The target is a HicB family antitoxin from a Chloroflexota type II toxin-antitoxin system: MAIYTVVLVPDRDKGGYSVSVPALPGLLTQGDTREEALDAACEAIAFHLECLAEEGTPIPSDDSVVGDPAGVGVLIELIEVPST

The starting design is a 93-residue minibinder: SEYPEIQMLKRLVDLVKRGKARMRVEPKDEDRDYLFVSVSVNGNPFEYAFPADEEELEIIRDFLREHAGESEGIAEIAEYAEELIEEQRRRNA

A model of the two together, with the target as the first chain:
Amino acid sequence: MAIYTVVLVPDRDKGGYSVSVPALPGLLTQGDTREEALDAACEAIAFHLECLAEEGTPIPSDDSVVGDPAGVGVLIELIEVPST
Amino acid sequence: SEYPEIQMLKRLVDLVKRGKARMRVEPKDEDRDYLFVSVSVNGNPFEYAFPADEEELEIIRDFLREHAGESEGIAEIAEYAEELIEEQRRRNA
């Protein structure tokens, strides 16, 4: 299991949240609710980590330091994902 | 040398070959500084944004062209990468 910081930004046009992962730039997910967005992020991160492990690439550690939320409704969460 | 993003694409293509993922081009006309790829892995949608660096895009295009027969989505992404390469060359000319 590995822990990653995720940043959920409200999507005013579609509702729900867009999710980015500071330790894994370029990976973007979204969900209609906070819970769905976090679930999508967990699965996407797990997929990314499996790819790194398969190639023998070191798994990035979550050394993100995220201060106060940058905007209205932005959420900063820690999620636990499978890592092998 | 390989970019970390190429390892991700190799895994995605393998999953597409096994029927466990779909890949589609995700053009964003307002942001031509990235190659956006929409993916669905076991029904879970997410997106990758690859920087539109000419060298990296050439590697991506060549790899995806080798596998274009596996899905129409892979072929479409390869051609989107080619389009962005041509745009980068025009900007740098």

The site combines a target strand (L27 to Q30), the loop before it, and a helical face bearing A44, F47, H48 and C51, bordered by glutamates. The binder's third strand pairs with the backbone of target G26 and L28, while its first helix lies against the helical face.

All structures and binding effects here are computed, not measured. Each variant carries mutations in the incumbent, the best binder so far, and residues belong to the binder unless assigned to the target.

Problem. What would you expect S40→E to do to binding strength, if anything?

Solution. Probably weaken it, by prediction. S40, on the second strand, has no lasting contact with the target, yet the glutamate variant cannot be placed reliably. Added charge near an acidic target may be unwelcome, but the contacts do not explain the loss.

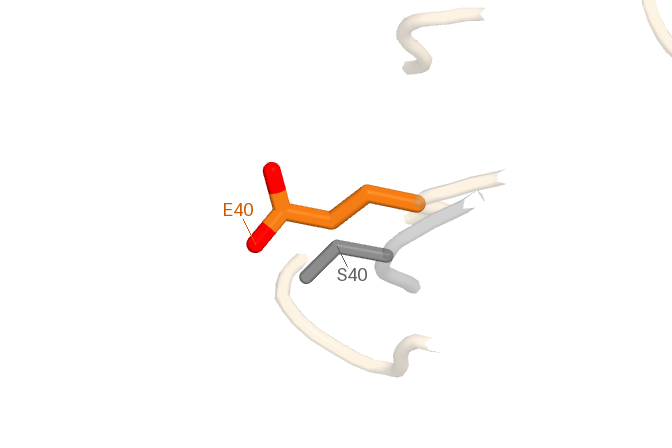
S40→E, with no target residue near enough to draw; close-ups show old side chains in gray, new ones in orange and target residues in blue. Only one of the repeated predictions is pictured each time, with dashes for its possible hydrogen bonds; some don't hold up in repeat predictions, and the text doesn't count them.

Problem. True or false: R11→K, E47→I and E86→A together change binding very little.

Solution. False; predicted binding improves, and all three are kept. On the first helix, K11 retains arginine's contact with target C51 and salt bridge to target E54, but loses target F47 and E50. I47 preserves the backbone hydrogen bond and packing with target L28, and isoleucine plausibly suits both a strand and a nonpolar neighbor. Position 86, on the third helix, is outside the interface. No single mutation can be credited.

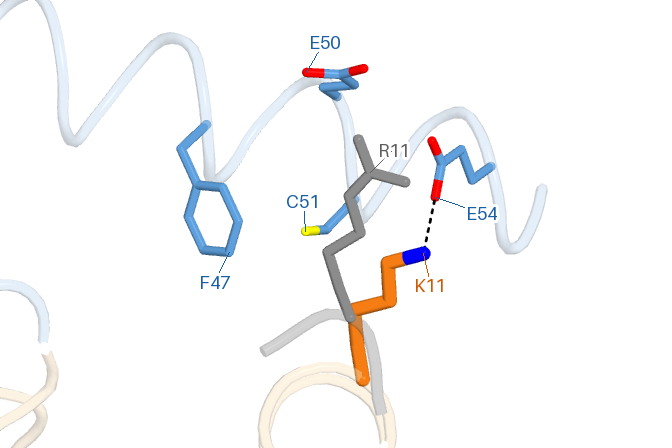
R11→K with target F47, E50, C51 and E54.

Problem. Tell me what M8→N with Y48→Q does to affinity.

Solution. It sharply lowers predicted affinity. M8, on the first helix, rests against target H48 and C51, while Y48, on the third strand, contacts target L27 and hydrogen-bonds to target H48. Smaller polar amides probably cover this patch poorly, and no dependable binding mode emerges.

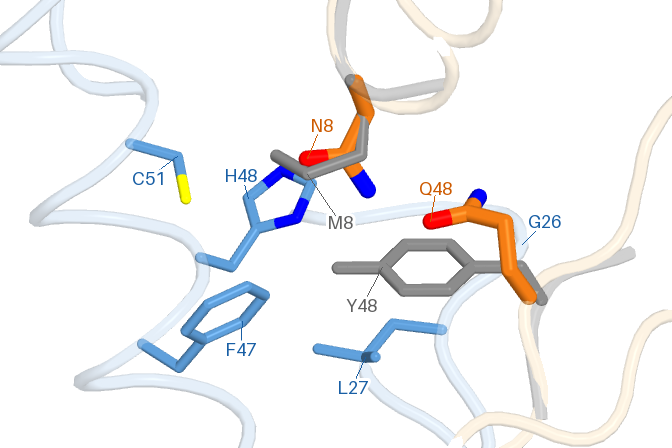
M8→N and Y48→Q laid onto the earlier pose, near target L27, H48 and C51.

Problem. Would ordering N44→S with F46→M give me a better binder?

Solution. No, a much worse one is predicted, with no clear placement. On the third strand, N44 hydrogen-bonds to target E43, and F46 nestles among target L27, A44 and F47. Serine has less reach and methionine lacks the flat ring, so either could be responsible.

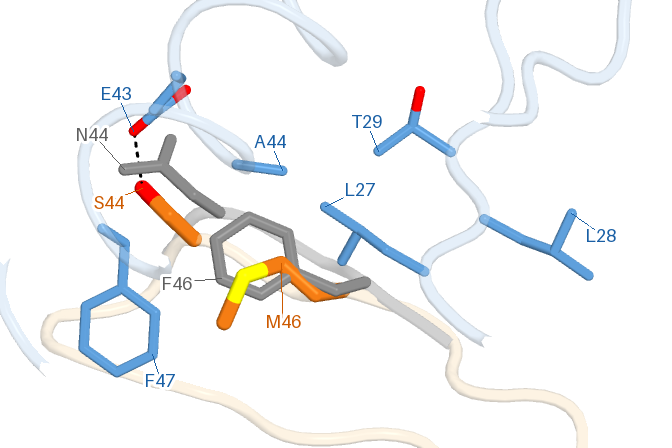
F46→M and N44→S with target L27, E43, A44 and F47.

Problem. Are L12→E, V41→A and F46→Y likely to make the binder stickier?

Solution. No, it is predicted to be far less sticky. L12 on the first helix, V41 on the second strand and F46 all touch target F47. Adding a charge, a gap and a hydroxyl probably spoils the oily enclosure around that ring.

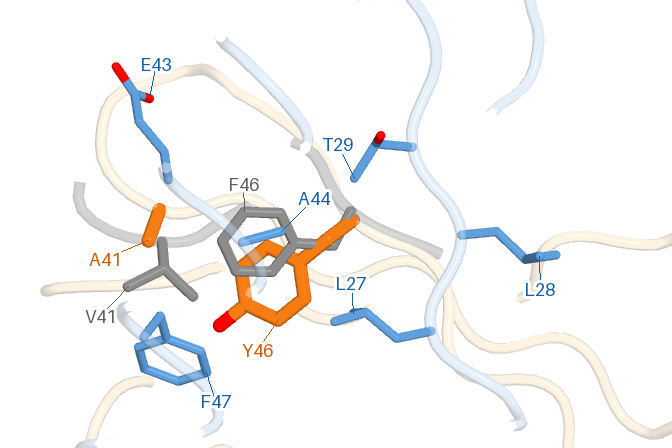
F46→Y and V41→A laid onto the earlier pose, near target L27, A44 and F47.

Problem. What would you expect V25→P with E54→L to do to binding strength?

Solution. Probably strengthen it; the prediction improves, making this the incumbent. Neither position 25 on the first strand nor position 54 on the second helix steadily touches the target, before or after. An effect on the binder's own shape or charge is possible, but the contacts offer no explanation.

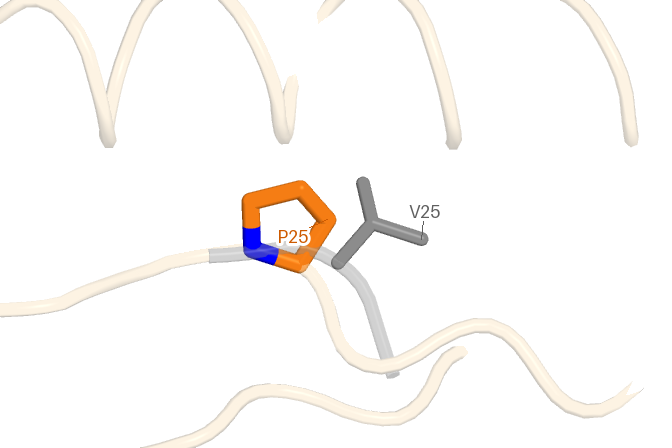
V25→P, with no target residue close enough to show.

Problem. True or false: compared with the incumbent, E5→L changes binding very little.

Solution. False; modelled binding improves, and L5 is carried forward. E5, on the first helix, has no steady partner, whereas leucine grazes target P25, G26 and H48. Elsewhere, Q7 gains packing against target E55, and A49 loses packing against target G26. With such light contact, removing a negative charge may matter as much as adding nonpolar surface.

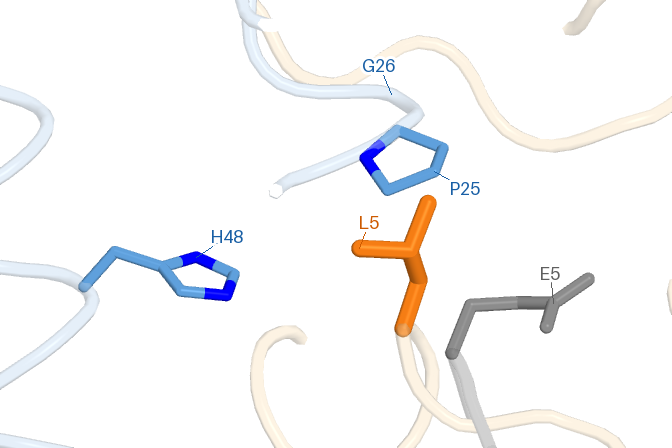
E5→L with target P25, G26 and H48.

Problem. Tell me what M8→F does to affinity.

Solution. It greatly lowers computed affinity. M8 now fits against target H48, C51 and L52, while the phenylalanine variant finds no convincing fit. Both side chains are hydrophobic, which suggests that a rigid ring cannot follow the space a flexible methionine occupies.

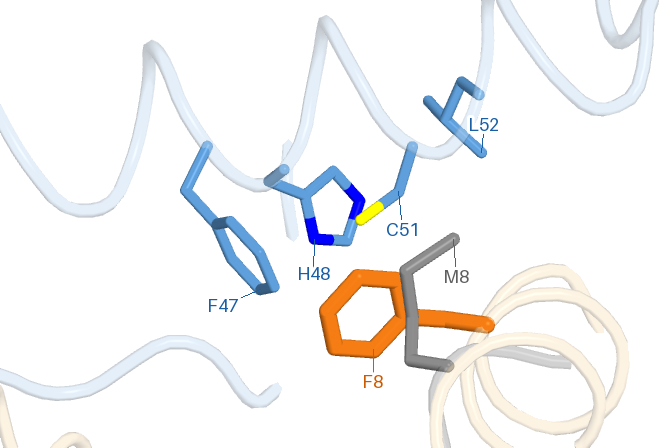
M8→F with target F47, H48, C51 and L52.

Problem. Would ordering K11→A give me a better binder than the incumbent?

Solution. No, the prediction is far worse, and the binder's placement becomes uncertain. K11 lies against target C51 and pairs its charge with target E54. Alanine is short and neutral, so it presumably gives up both roles.

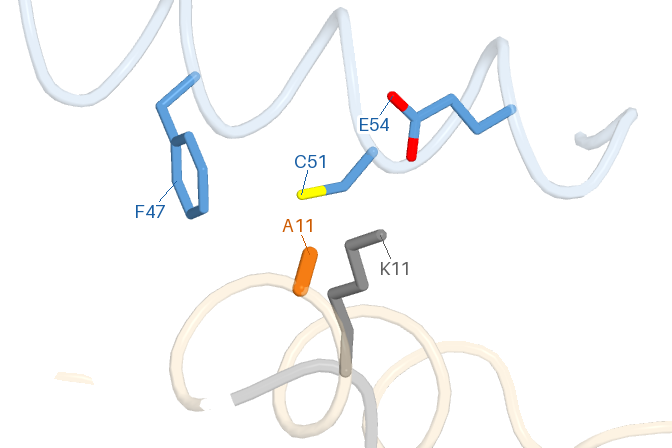
K11→A with target F47, C51 and E54.

Problem. Is L5→S with N44→R likely to make the binder stickier?

Solution. No, it is expected to be much less sticky. L5 brushes the target loop, and N44 sits against target E43. Arginine might seem a natural partner for that glutamate, but no reliable complex results. Its bulk, the loss of leucine, or both could be the cause.

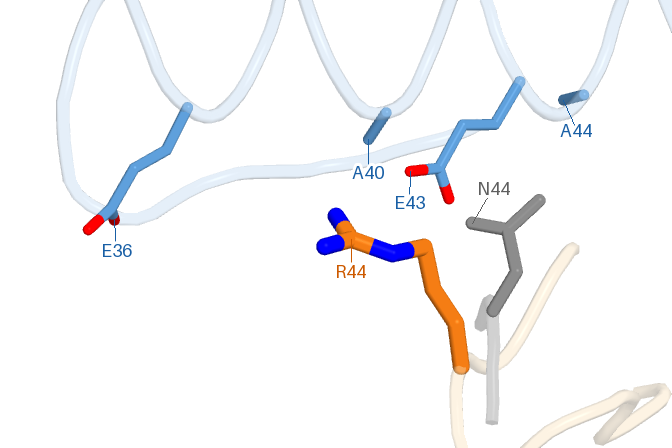
N44→R with target E36, A40, E43 and A44.

Problem. What, if anything, would you expect from Q7→V, L12→F and F46→Q?

Solution. Probably much weaker binding, as computed. Q7, on the first helix, hydrogen-bonds to target E55 and T57, which a valine side chain cannot do. The other mutations enlarge one neighbor of target F47 and make another polar. Their separate costs are unknown.

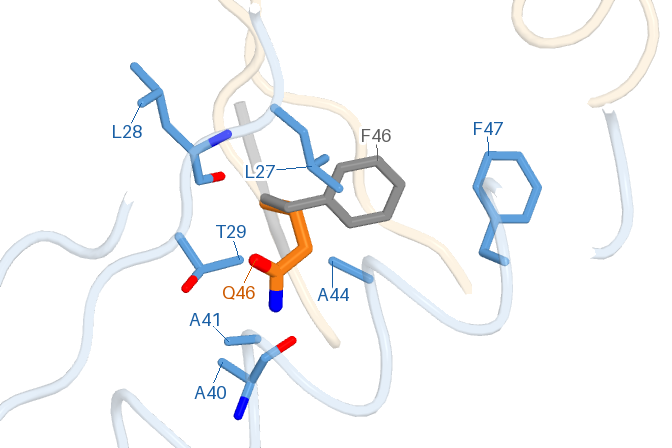
F46→Q laid onto the earlier pose, near target L27, A44 and F47.

Problem. True or false: Q7→K with F46→A changes binding very little.

Solution. False; predicted binding deteriorates severely. Lysine could in principle pair with target E55, but it replaces a glutamine already bonded there. Alanine removes the ring lying among target L27, A44 and F47, probably leaving a hollow.

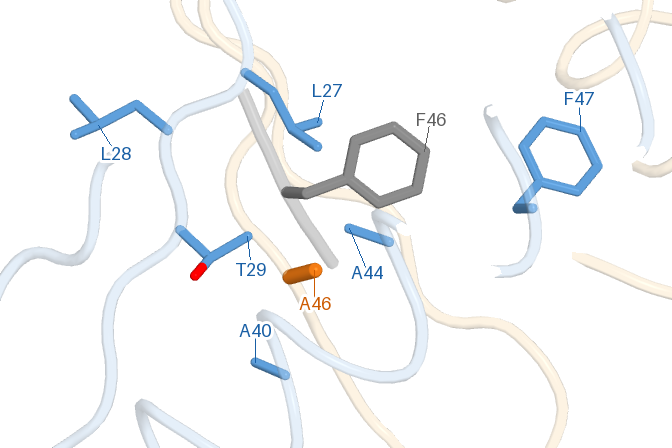
F46→A with target L27, T29, A44 and F47.

Problem. Tell me what L12→F, L15→Q and N44→Y do to affinity.

Solution. They lower modelled affinity steeply. Both first-helix leucines touch target F47, and N44 touches target E43. The larger aromatics may crowd their partners while glutamine weakens the nonpolar cover, although the variant's structure is too uncertain to confirm this.

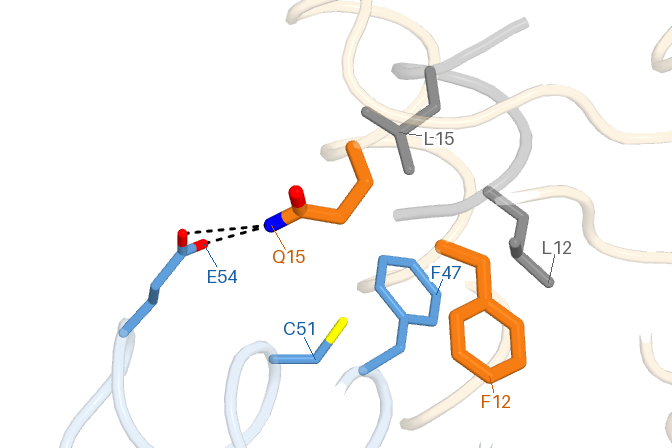
L15→Q and L12→F with target F47, C51 and E54.

Problem. Would ordering L5→A, F46→A and L54→E give me a better binder?

Solution. No, a far worse one is expected. The F46 ring again disappears from its hydrophobic seat, a plausible cause. However, the variant also trims L5 beside the target loop and restores a charge outside the interface, so the blame cannot be assigned.

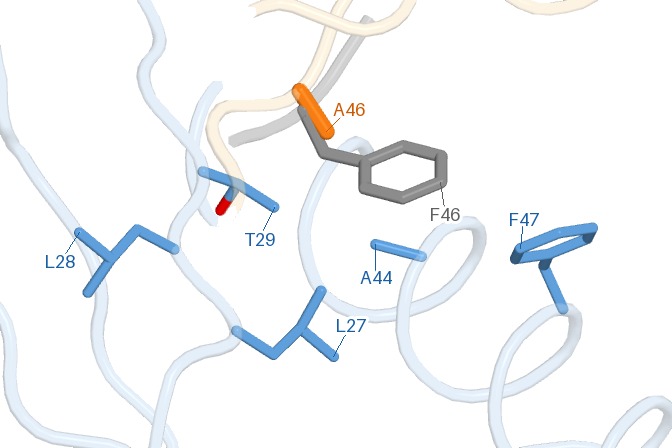
F46→A laid onto the earlier pose, near target L27, A44 and F47.

Problem. Is M8→L likely to make the binder stickier?

Solution. No, likely far less sticky, according to the prediction. Leucine keeps the contact with target C51 but loses target H48 and L52, and Y48 also stops packing against target H48. A regained hydrogen bond from N44 to target E43 does not compensate. Taken with the phenylalanine result, this suggests a need for methionine's long, unbranched shape.

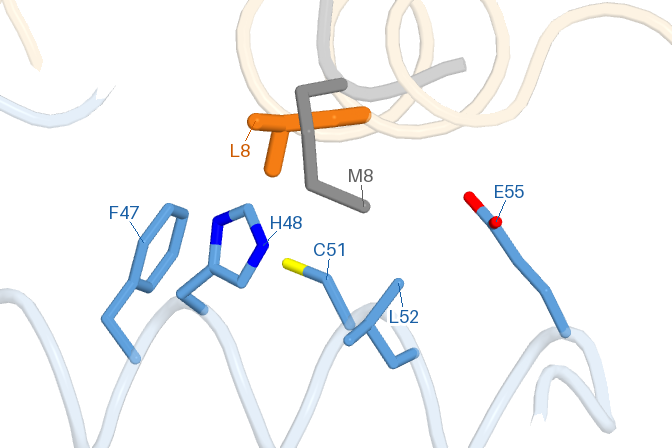
M8→L with target H48, C51 and L52.

Problem. What would you expect N44→Y, F46→R and I47→L to do to binding strength?

Solution. Probably weaken it greatly; the prediction yields no settled complex. All three lie on the third strand. Arginine brings charge to the nonpolar seat of F46, tyrosine adds bulk beside target E43, and leucine, opposite target L28, favors strands less than isoleucine does. Any of these may contribute.

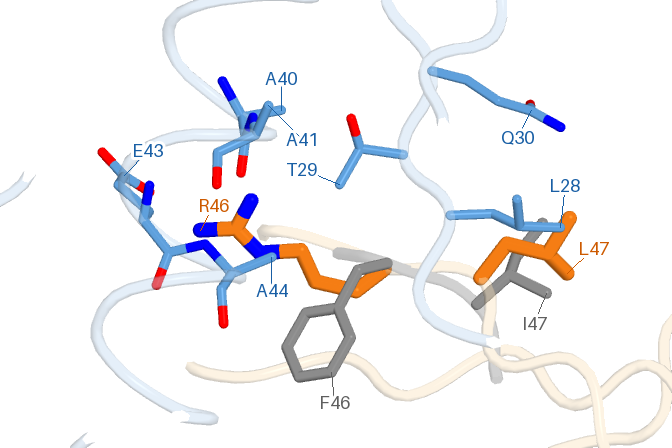
F46→R and I47→L laid onto the earlier pose, near target L28, T29, E43 and A44.

The best design overall carries E5→L, R11→K, V25→P, E47→I, E54→L and E86→A, and is predicted to bind far better than the start, with a confidently modelled interface: SEYPLIQMLKKLVDLVKRGKARMRPEPKDEDRDYLFVSVSVNGNPFIYAFPADLEELEIIRDFLREHAGESEGIAEIAEYAEELIAEQRRRNA

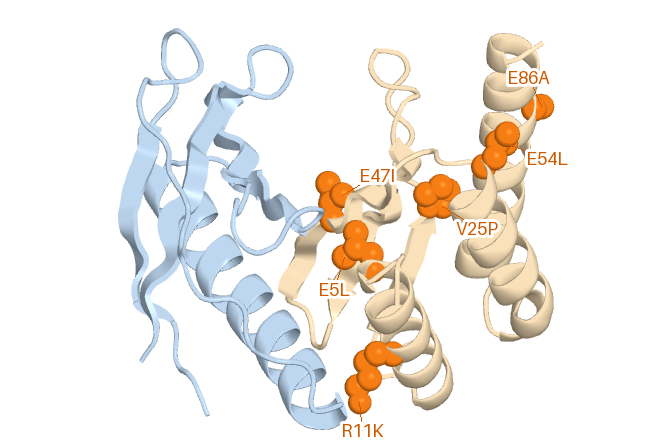
The final complex, with the target pale blue, the binder pale orange and side chains that differ from the start as orange spheres.

The predictions favor a binder that pairs with target L28 and G26 through the backbone of I47 and A49, and surrounds target F47 with nonpolar L12, L15, V41 and F46. They favor methionine at position 8 against target H48, C51 and L52, and a long, positive side chain at 11 for target E54. Y48 and Q7 supply hydrogen bonds, a compact N44 meets target E43, and leucine is preferred to glutamate at position 5.

The clearest things to avoid, each tested alone, are leucine or phenylalanine at 8, alanine at 11 and, less severely, glutamate at 40. Every variant replacing F46, N44 or L12 is also predicted to bind far worse, though always alongside other mutations, so keeping them is prudent even if their individual worth remains uncertain.